The target was a probable molybdenum cofactor guanylyltransferase from Paenibacillus.

Target sequence: MLTGVILAGGQNSRMNGENKAFLMLDHMTFIDRQIREMKKHCSEVIIVSSDPAPYLRTLERGIRILTDYYPGKGPLGGMYSGLTLASSDRVWVAGCDMPYISDAAAQLMLARLDEGIDAVLPWIDHQLYPLHGVYHRRCAQPIRALLEQGEVTFPPLLKQLIWCEMPEGEFLKNQIDPRFVIAIKTPEDYEQAVSYSESLQMNYRLGL

Starting minibinder: MPLILDYWYTEEDGDKILNTKIGGEEAVIPSLRFTELTTDEDLKEFAKKSRETGEKALAEAEKRQ

This is the structural model for those sequences.
Amino acid sequence: MLTGVILAGGQNSRMNGENKAFLMLDHMTFIDRQIREMKKHCSEVIIVSSDPAPYLRTLERGIRILTDYYPGKGPLGGMYSGLTLASSDRVWVAGCDMPYISDAAAQLMLARLDEGIDAVLPWIDHQLYPLHGVYHRRCAQPIRALLEQGEVTFPPLLKQLIWCEMPEGEFLKNQIDPRFVIAIKTPEDYEQAVSYSESLQMNYRLGL
Amino acid sequence: MPLILDYWYTEEDGDKILNTKIGGEEAVIPSLRFTELTTDEDLKEFAKKSRETGEKALAEAEKRQ
Repeated sequence: MLTGVILAGGQNSRMNGENKAFLMLDHMTFIDRQIREMKKHCSEVIIVSSDPAPYLRTLERGIRILTDYYPGKGPLGGMYSGLTLASSDRVWVAGCDMPYISDAAAQLMLARLDEGIDAVLPWIDHQLYPLHGVYHRRCAQPIRALLEQGEVTFPPLLKQLIWCEMPEGEFLKNQIDPRFVIAIKTPEDYEQAVSYSESLQMNYRLGL
Repeated sequence: MPLILDYWYTEEDGDKILNTKIGGEEAVIPSLRFTELTTDEDLKEFAKKSRETGEKALAEAEKRQ
């Protein structure tokens, strides 16, 4: 019913020469955290990468790896591969640098992905997060057209879609922590994520 | 020539089989029997061979036009 797509290619997948998908938080790699979360309701999880070798050990029942049809063209290239070959019409797309992705958030957005709506995207802290969104697979067609024209960014794509945002208040009303949109872009971001996790563990031990 | 390679898992006689095909096609390209002895270098070679085989298949298809 739902296909998960993890975008694991391109320059945004690396930090200090290391693959972000294999960074650890709370004793799990980012990729394993994402697979576990997506498997709650996804009938399959697809990892998209221009370099599939590091991910081959993750293959198990319900996991696929696709190579990027448009390597070096940013996240739209990987989205094209995933949306084109997804087994489901509805697809949850997530960036590999997002360790807190939320199945609950995806399900809430999926409930709004109805006839005539191409995508539902979170709007949190005055920012849109297309790399934790639910898309209909037909979005692959306008993505291909834009990539062939040399357009690699989201604003031109969104102009061609019928899409809606899901505001932060809707997630909060459903007791969904909006931190699911956090992406680890820099070593400082990663240090802050580790420090926050350690702070929560200390507060728990102290009863705070 | 752009292509999508599609990798998935099957089981055979208790062993994991890593399979590859050209996305959207039924033709299967070489597989790898994955064991405890399989190294990261084996996986890199498998990925390389899979891409080379897929590119060769597409090139042969174009020659027939």

All the structures and binding effects here were predicted by computation, not measured in a laboratory.

The first step changed binder tryptophan 8 to methionine, leucine 18 to valine and alanine 47 to leucine. On the target, Trp8 had grazed Leu59, Ile63 and Arg64, Leu18 had touched Leu59, and Ala47 had met Ala53. Predicted affinity decreased, so the start remained the working design. Leu47 additionally reached target Pro52 and Leu56, and the other two kept their partners, leaving the decline unexplained.

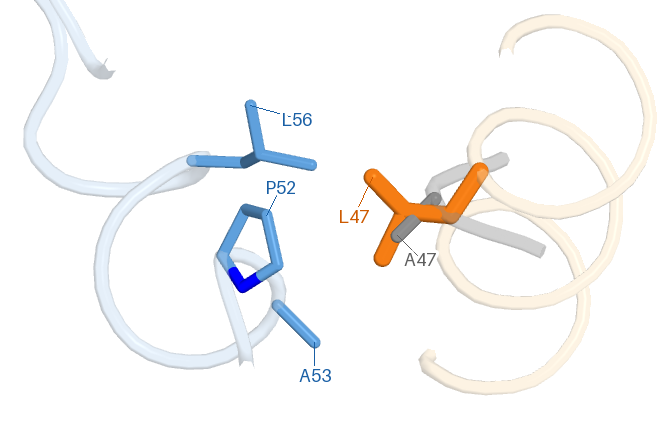
Alanine 47 to leucine near target Pro52, Ala53 and Leu56, with the old side chain gray, the new one orange and the target blue. Dashes in these pictures mark polar contacts in a single prediction; a bond that most other predictions lack is treated as absent in the text.

Next came binder tyrosine 7 to phenylalanine, alanine 47 to glutamate and leucine 58 to lysine. Tyr7 had nestled against target Pro52, Leu56 and Ile65, pairing backbones with Ile65; Ala47 had met target Ala53, and Leu58 nothing. The modelled interface was plausibly less stable. Phe7 kept those contacts, while Glu47 traded Ala53 for Pro52, perhaps an awkward nonpolar setting for a charge.

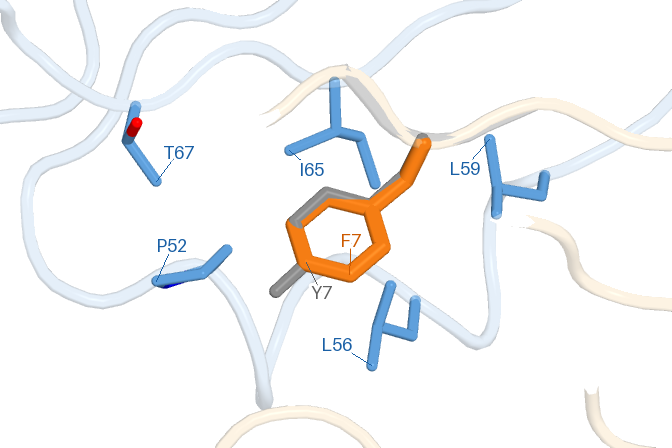
Tyrosine 7 to phenylalanine, with target Pro52, Leu56 and Ile65.

Step three changed binder tyrosine 7 to leucine, glutamate 11 to lysine and aspartate 40 to lysine. Tyr7 had covered its nonpolar patch, Glu11 had brushed target Arg61, and Asp40 had salt-bridged target Arg57. The prediction classed this as strongly affinity-reducing. The binder shifted, Leu7 lost target Pro52 and Leu56, and neither lysine found a partner, probably because target arginines repel positive charge.

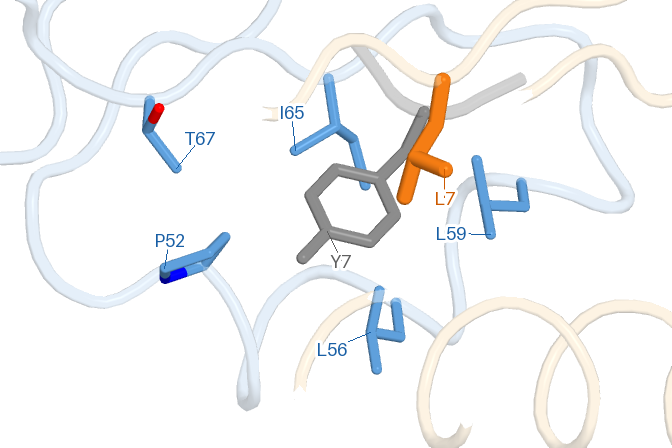
Tyrosine 7 to leucine, with target Pro52, Leu56, Leu59 and Ile65.

Binder tryptophan 8 to phenylalanine was tried alone, where the ring had skimmed target Leu59, Ile63 and Arg64. Computed affinity increased, making this the working design. Phe8 touched just as lightly, but binder Leu3 and Leu5 now met target Tyr69, and Pro2 moved to target Tyr70. The smaller ring may have helped indirectly, by letting its strand settle differently.

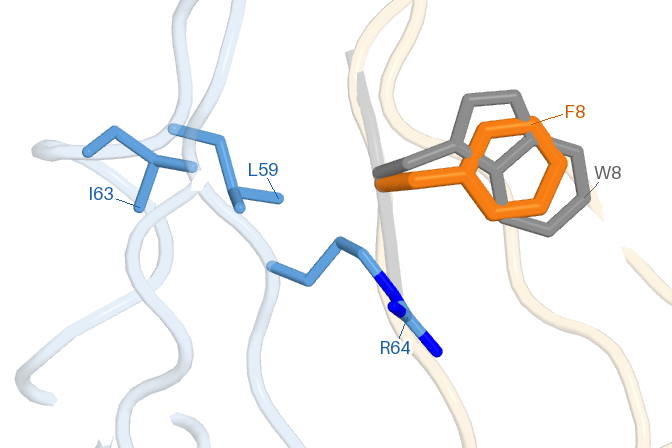
Tryptophan 8 to phenylalanine, with target Leu59, Ile63 and Arg64.

Step five changed binder tyrosine 9 to leucine, leucine 43 to phenylalanine and arginine 51 to lysine. On the target, Tyr9 had lain along Leu59, Glu60 and Arg61, Leu43 against Leu56 and Arg57, and Arg51 against Tyr69. The predicted interface was plausibly less stable. Phe43 kept its partners, Leu9 lost Arg61, and Lys51 let go of Tyr69, perhaps because arginine's flat tip better suits an aromatic ring.

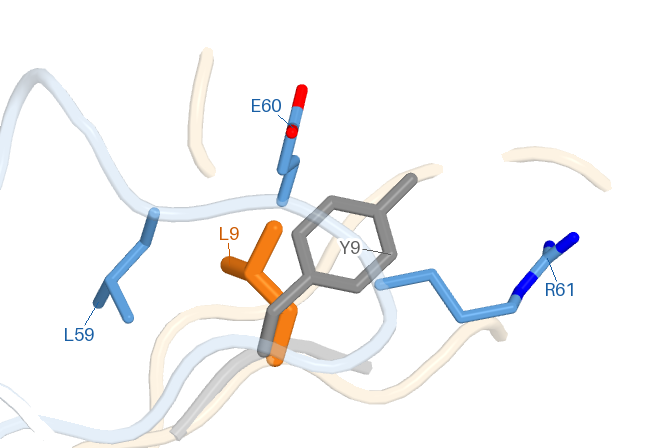
Tyrosine 9 to leucine, with target Leu59, Glu60 and Arg61.

Then came binder leucine 5 to methionine, leucine 18 to threonine and arginine 51 to aspartate. Leu5 had paired backbones with target Thr67 and, like Arg51, touched target Tyr69; Leu18 had covered target Leu59. The variant was computed to be sharply affinity-reducing. No reliable bound structure emerged, though short polar residues presumably covered Leu59 and Tyr69 poorly.

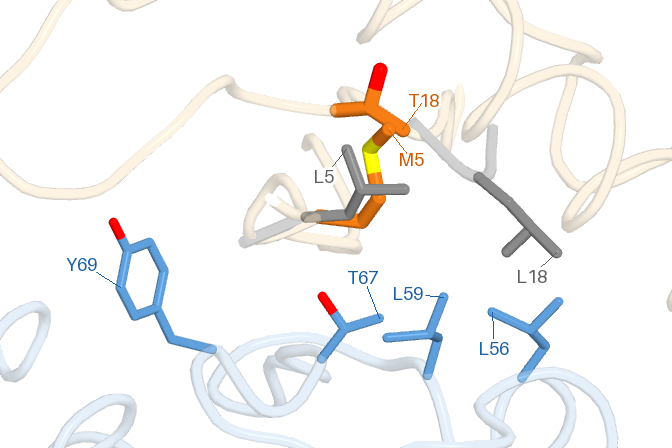
Leucine 5 to methionine and leucine 18 to threonine, with target Leu59, Thr67 and Tyr69.

Step seven changed binder isoleucine 4 to proline, lysine 16 to methionine and phenylalanine 34 to alanine. On the target, Ile4 had rested on Leu66, Ser81 and Leu85, Lys16 had hydrogen-bonded to the Leu59 backbone, and Phe34 had leaned on Arg57. Predicted affinity fell steeply. The binder could not be placed with confidence, possibly because each replacement removed a useful group and proline also constrained the backbone.

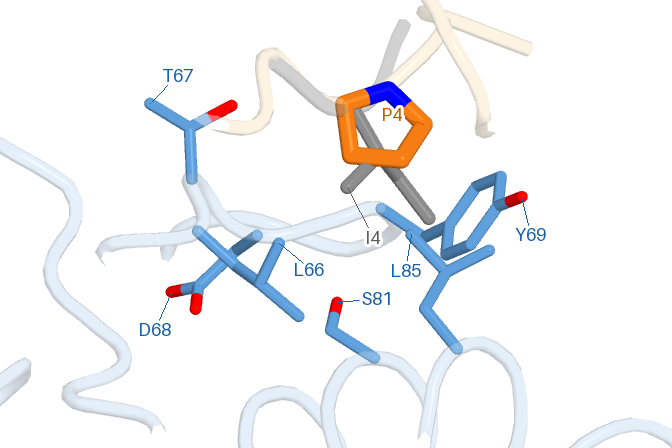
Isoleucine 4 to proline, with target Leu66, Ser81 and Leu85.

The next replacements were binder tyrosine 9 to alanine, lysine 21 to arginine and leucine 58 to arginine. Only Tyr9 had held steady contacts, with target Leu59, Glu60 and Arg61. The modelled interface was plausibly more stable, and all three entered the working design. Ala9 kept Leu59 and Glu60, Arg58 touched nothing, and Arg21 approached the like charge of target Arg64. Binder Pro2 and Ile4 returned to target Tyr69. The ring at position 9 seemed dispensable, but the gain had no clear source.

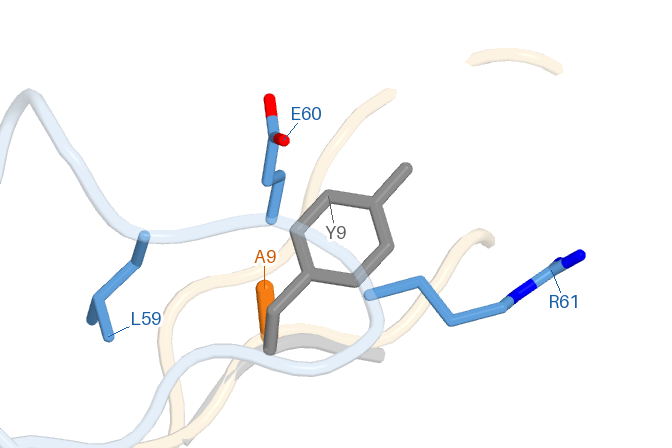
Tyrosine 9 to alanine, with target Leu59, Glu60 and Arg61.

Step nine changed binder tyrosine 7 to arginine, leucine 18 to arginine and leucine 43 to histidine. Together, the old residues had covered target Pro52, Leu56, Arg57, Leu59 and Ile65. The prediction was strongly affinity-reducing. No dependable complex appeared, probably because charged and polar groups were offered to a largely oily surface.

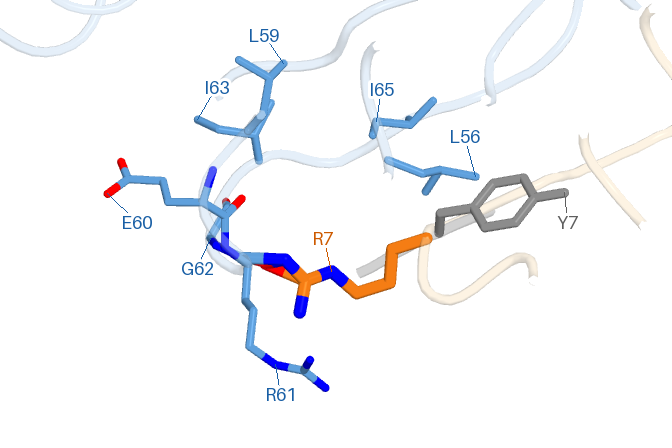
Tyrosine 7 to arginine, with target Leu56, Leu59 and Ile65.

Binder alanine 59 to lysine altered a helix position without lasting target contact. Predicted affinity roughly matched the working design, which stayed unchanged. The lysine also found no partner, likely explaining its indifference.

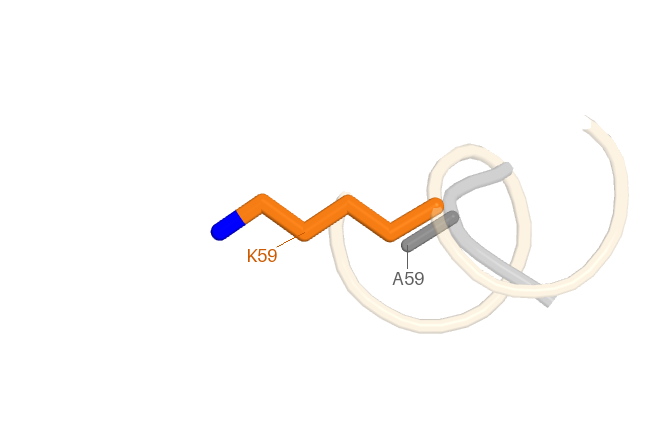
Alanine 59 to lysine, with no target residue near enough to draw.

Step eleven changed binder proline 2 to alanine, tyrosine 7 to isoleucine and leucine 43 to isoleucine. Pro2 had touched target Tyr69, and both Tyr7 and Leu43 had reached target Leu56. The computed interface was plausibly far less stable. Ala2 lost contact and neither isoleucine reached Leu56. Uncovering that leucine may have outweighed a new salt bridge between binder Glu11 and target Arg61.

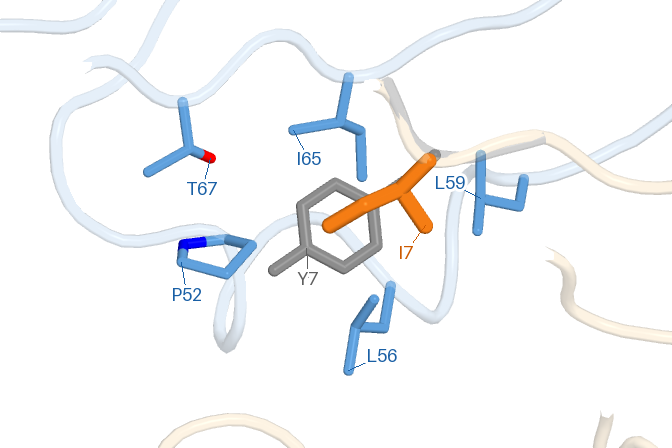
Tyrosine 7 to isoleucine, with target Pro52, Leu56 and Ile65.

Binder tyrosine 7 to phenylalanine then accompanied lysine 16 to glutamate and aspartate 40 to histidine. Tyr7 had occupied its usual patch, Lys16 had bonded to the target's Leu59 backbone, and Asp40 had paired with target Arg57. This was predicted to be affinity-reducing. Phe7 kept its contacts and added Leu59, but the hydrogen bond and salt bridge vanished, making those losses the likelier cause.

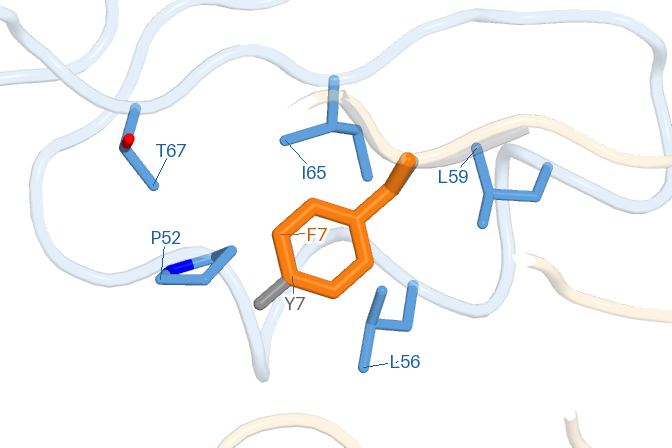
Tyrosine 7 to phenylalanine, with target Pro52, Leu56, Leu59 and Ile65.

Step thirteen changed binder leucine 5 to tyrosine, tyrosine 7 to isoleucine and leucine 18 to isoleucine. On the target, Leu5 had held Thr67, Tyr7 had spanned Pro52, Leu56 and Ile65, and Leu18 had touched Leu59. Modelled affinity dropped sharply. Tyr5 and Ile18 kept their partners, but Ile7's side chain reached only Pro52, and binder Thr38 and Asp40 released target Arg57. Isoleucine again seemed too short for position 7.

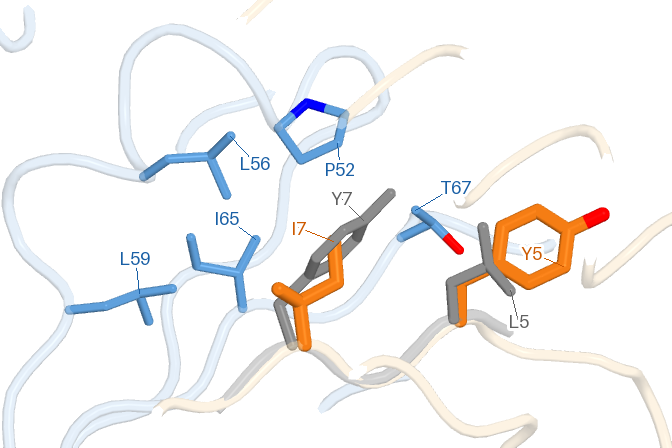
Tyrosine 7 to isoleucine and leucine 5 to tyrosine, with target Pro52, Leu56, Ile65 and Thr67.

Next were binder proline 2 to glutamate, aspartate 6 to asparagine and alanine 47 to valine. On the target, Pro2 had touched Tyr69, Asp6 had salt-bridged Arg64 beside Leu66, and Ala47 had met Ala53. The predicted interface was plausibly much less stable. Glu2 only grazed Tyr69, Val47 added target Pro52, and Asn6 offered Arg64 just a neutral hydrogen bond. Losing that charge pairing probably contributed.

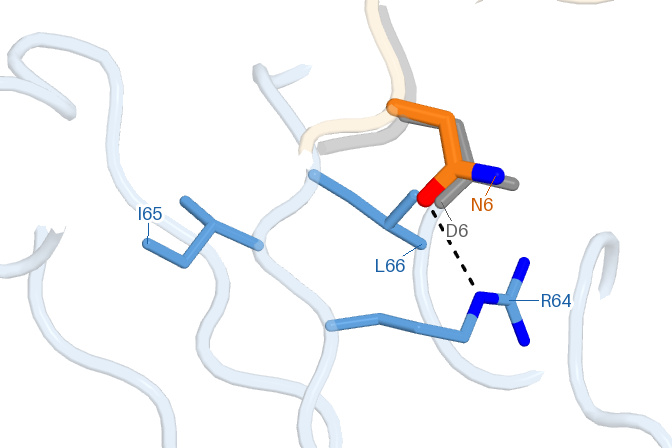
Aspartate 6 to asparagine, with target Arg64, Ile65 and Leu66.

Binder alanine 57 to valine changed a helix residue that stood clear of the target. It was computed to be roughly affinity-neutral and was not kept. Valine stayed clear too, so the extra bulk presumably mattered little.

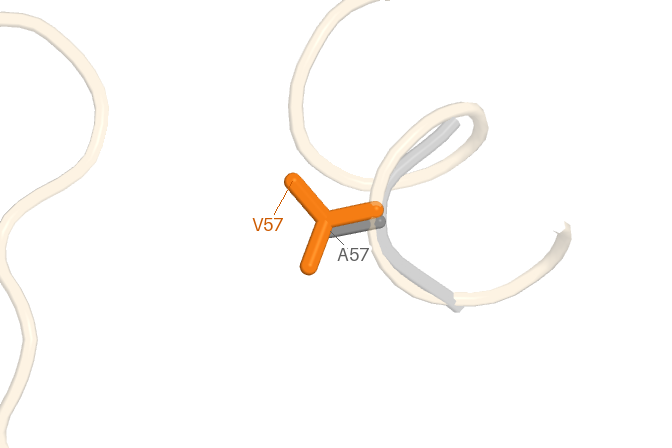
Alanine 57 to valine, with no target residue close enough to show.

Step sixteen changed binder leucine 5 to phenylalanine, proline 30 to leucine and leucine 37 to lysine. Only Leu5 had engaged the target, at Thr67. Predicted affinity increased, and all three were carried forward. Phe5 preserved the backbone pairing and met target Tyr69, as did binder Arg51, while binder Pro2 moved to target Tyr80 and Phe46 reached target Leu56. Aromatic packing may have helped, although Leu30 and Lys37, still outside the interface, could have acted through the fold.

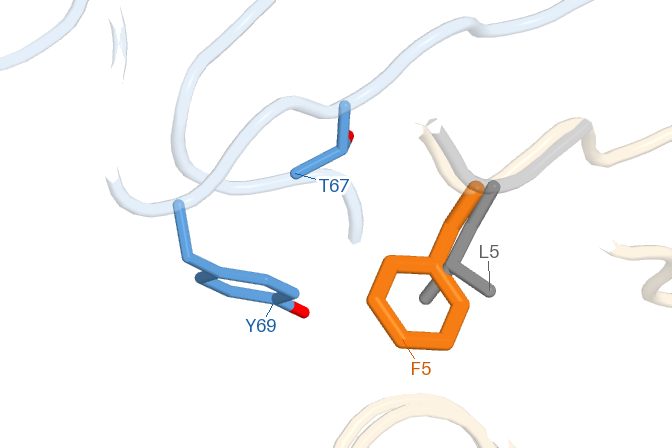
Leucine 5 to phenylalanine, with target Thr67 and Tyr69.

That design was the best overall, with a confidently modelled interface and predicted binding far better than the start. It carried the replacements from steps four, eight and sixteen.

Final sequence: MPLIFDYFATEEDGDKILNTRIGGEEAVILSLRFTEKTTDEDLKEFAKKSRETGEKARAEAEKRQ

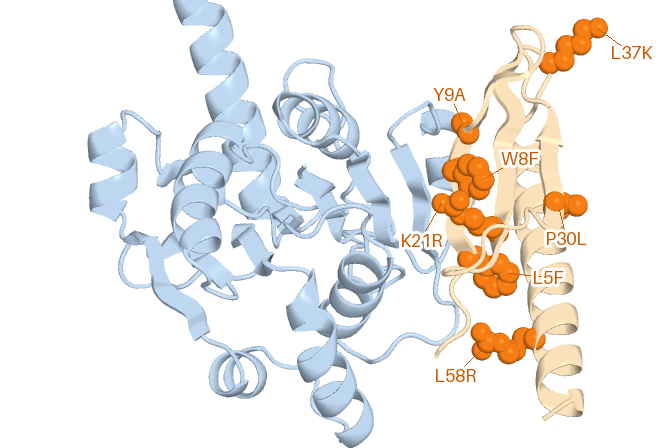
The final complex, with the target pale blue, the binder pale orange and side chains differing from the start as orange spheres.

Since most replacements came in groups, individual preferences remained inferences. The predictions favored a binder strand pairing with target Thr67 and Ile65 through positions 5 and 7. Position 7 did best as tyrosine, spanning target Pro52, Leu56 and Ile65. Around it, the favored design had nonpolar cover: binder Ile4 on target Leu66 and Leu85, Phe5 on Tyr69, Leu18 on Leu59, and Leu43 and Phe46 on Leu56. Phenylalanine beat tryptophan at position 8, and alanine sufficed at 9.

The predictions also favored aspartates at binder positions 6 and 40, facing target Arg64 and Arg57, and Lys16 bonding to the target's Leu59 backbone. They argued against removing those acids, shrinking the ring at position 7, enlarging binder Ala47, or placing polar groups over the target's nonpolar patch.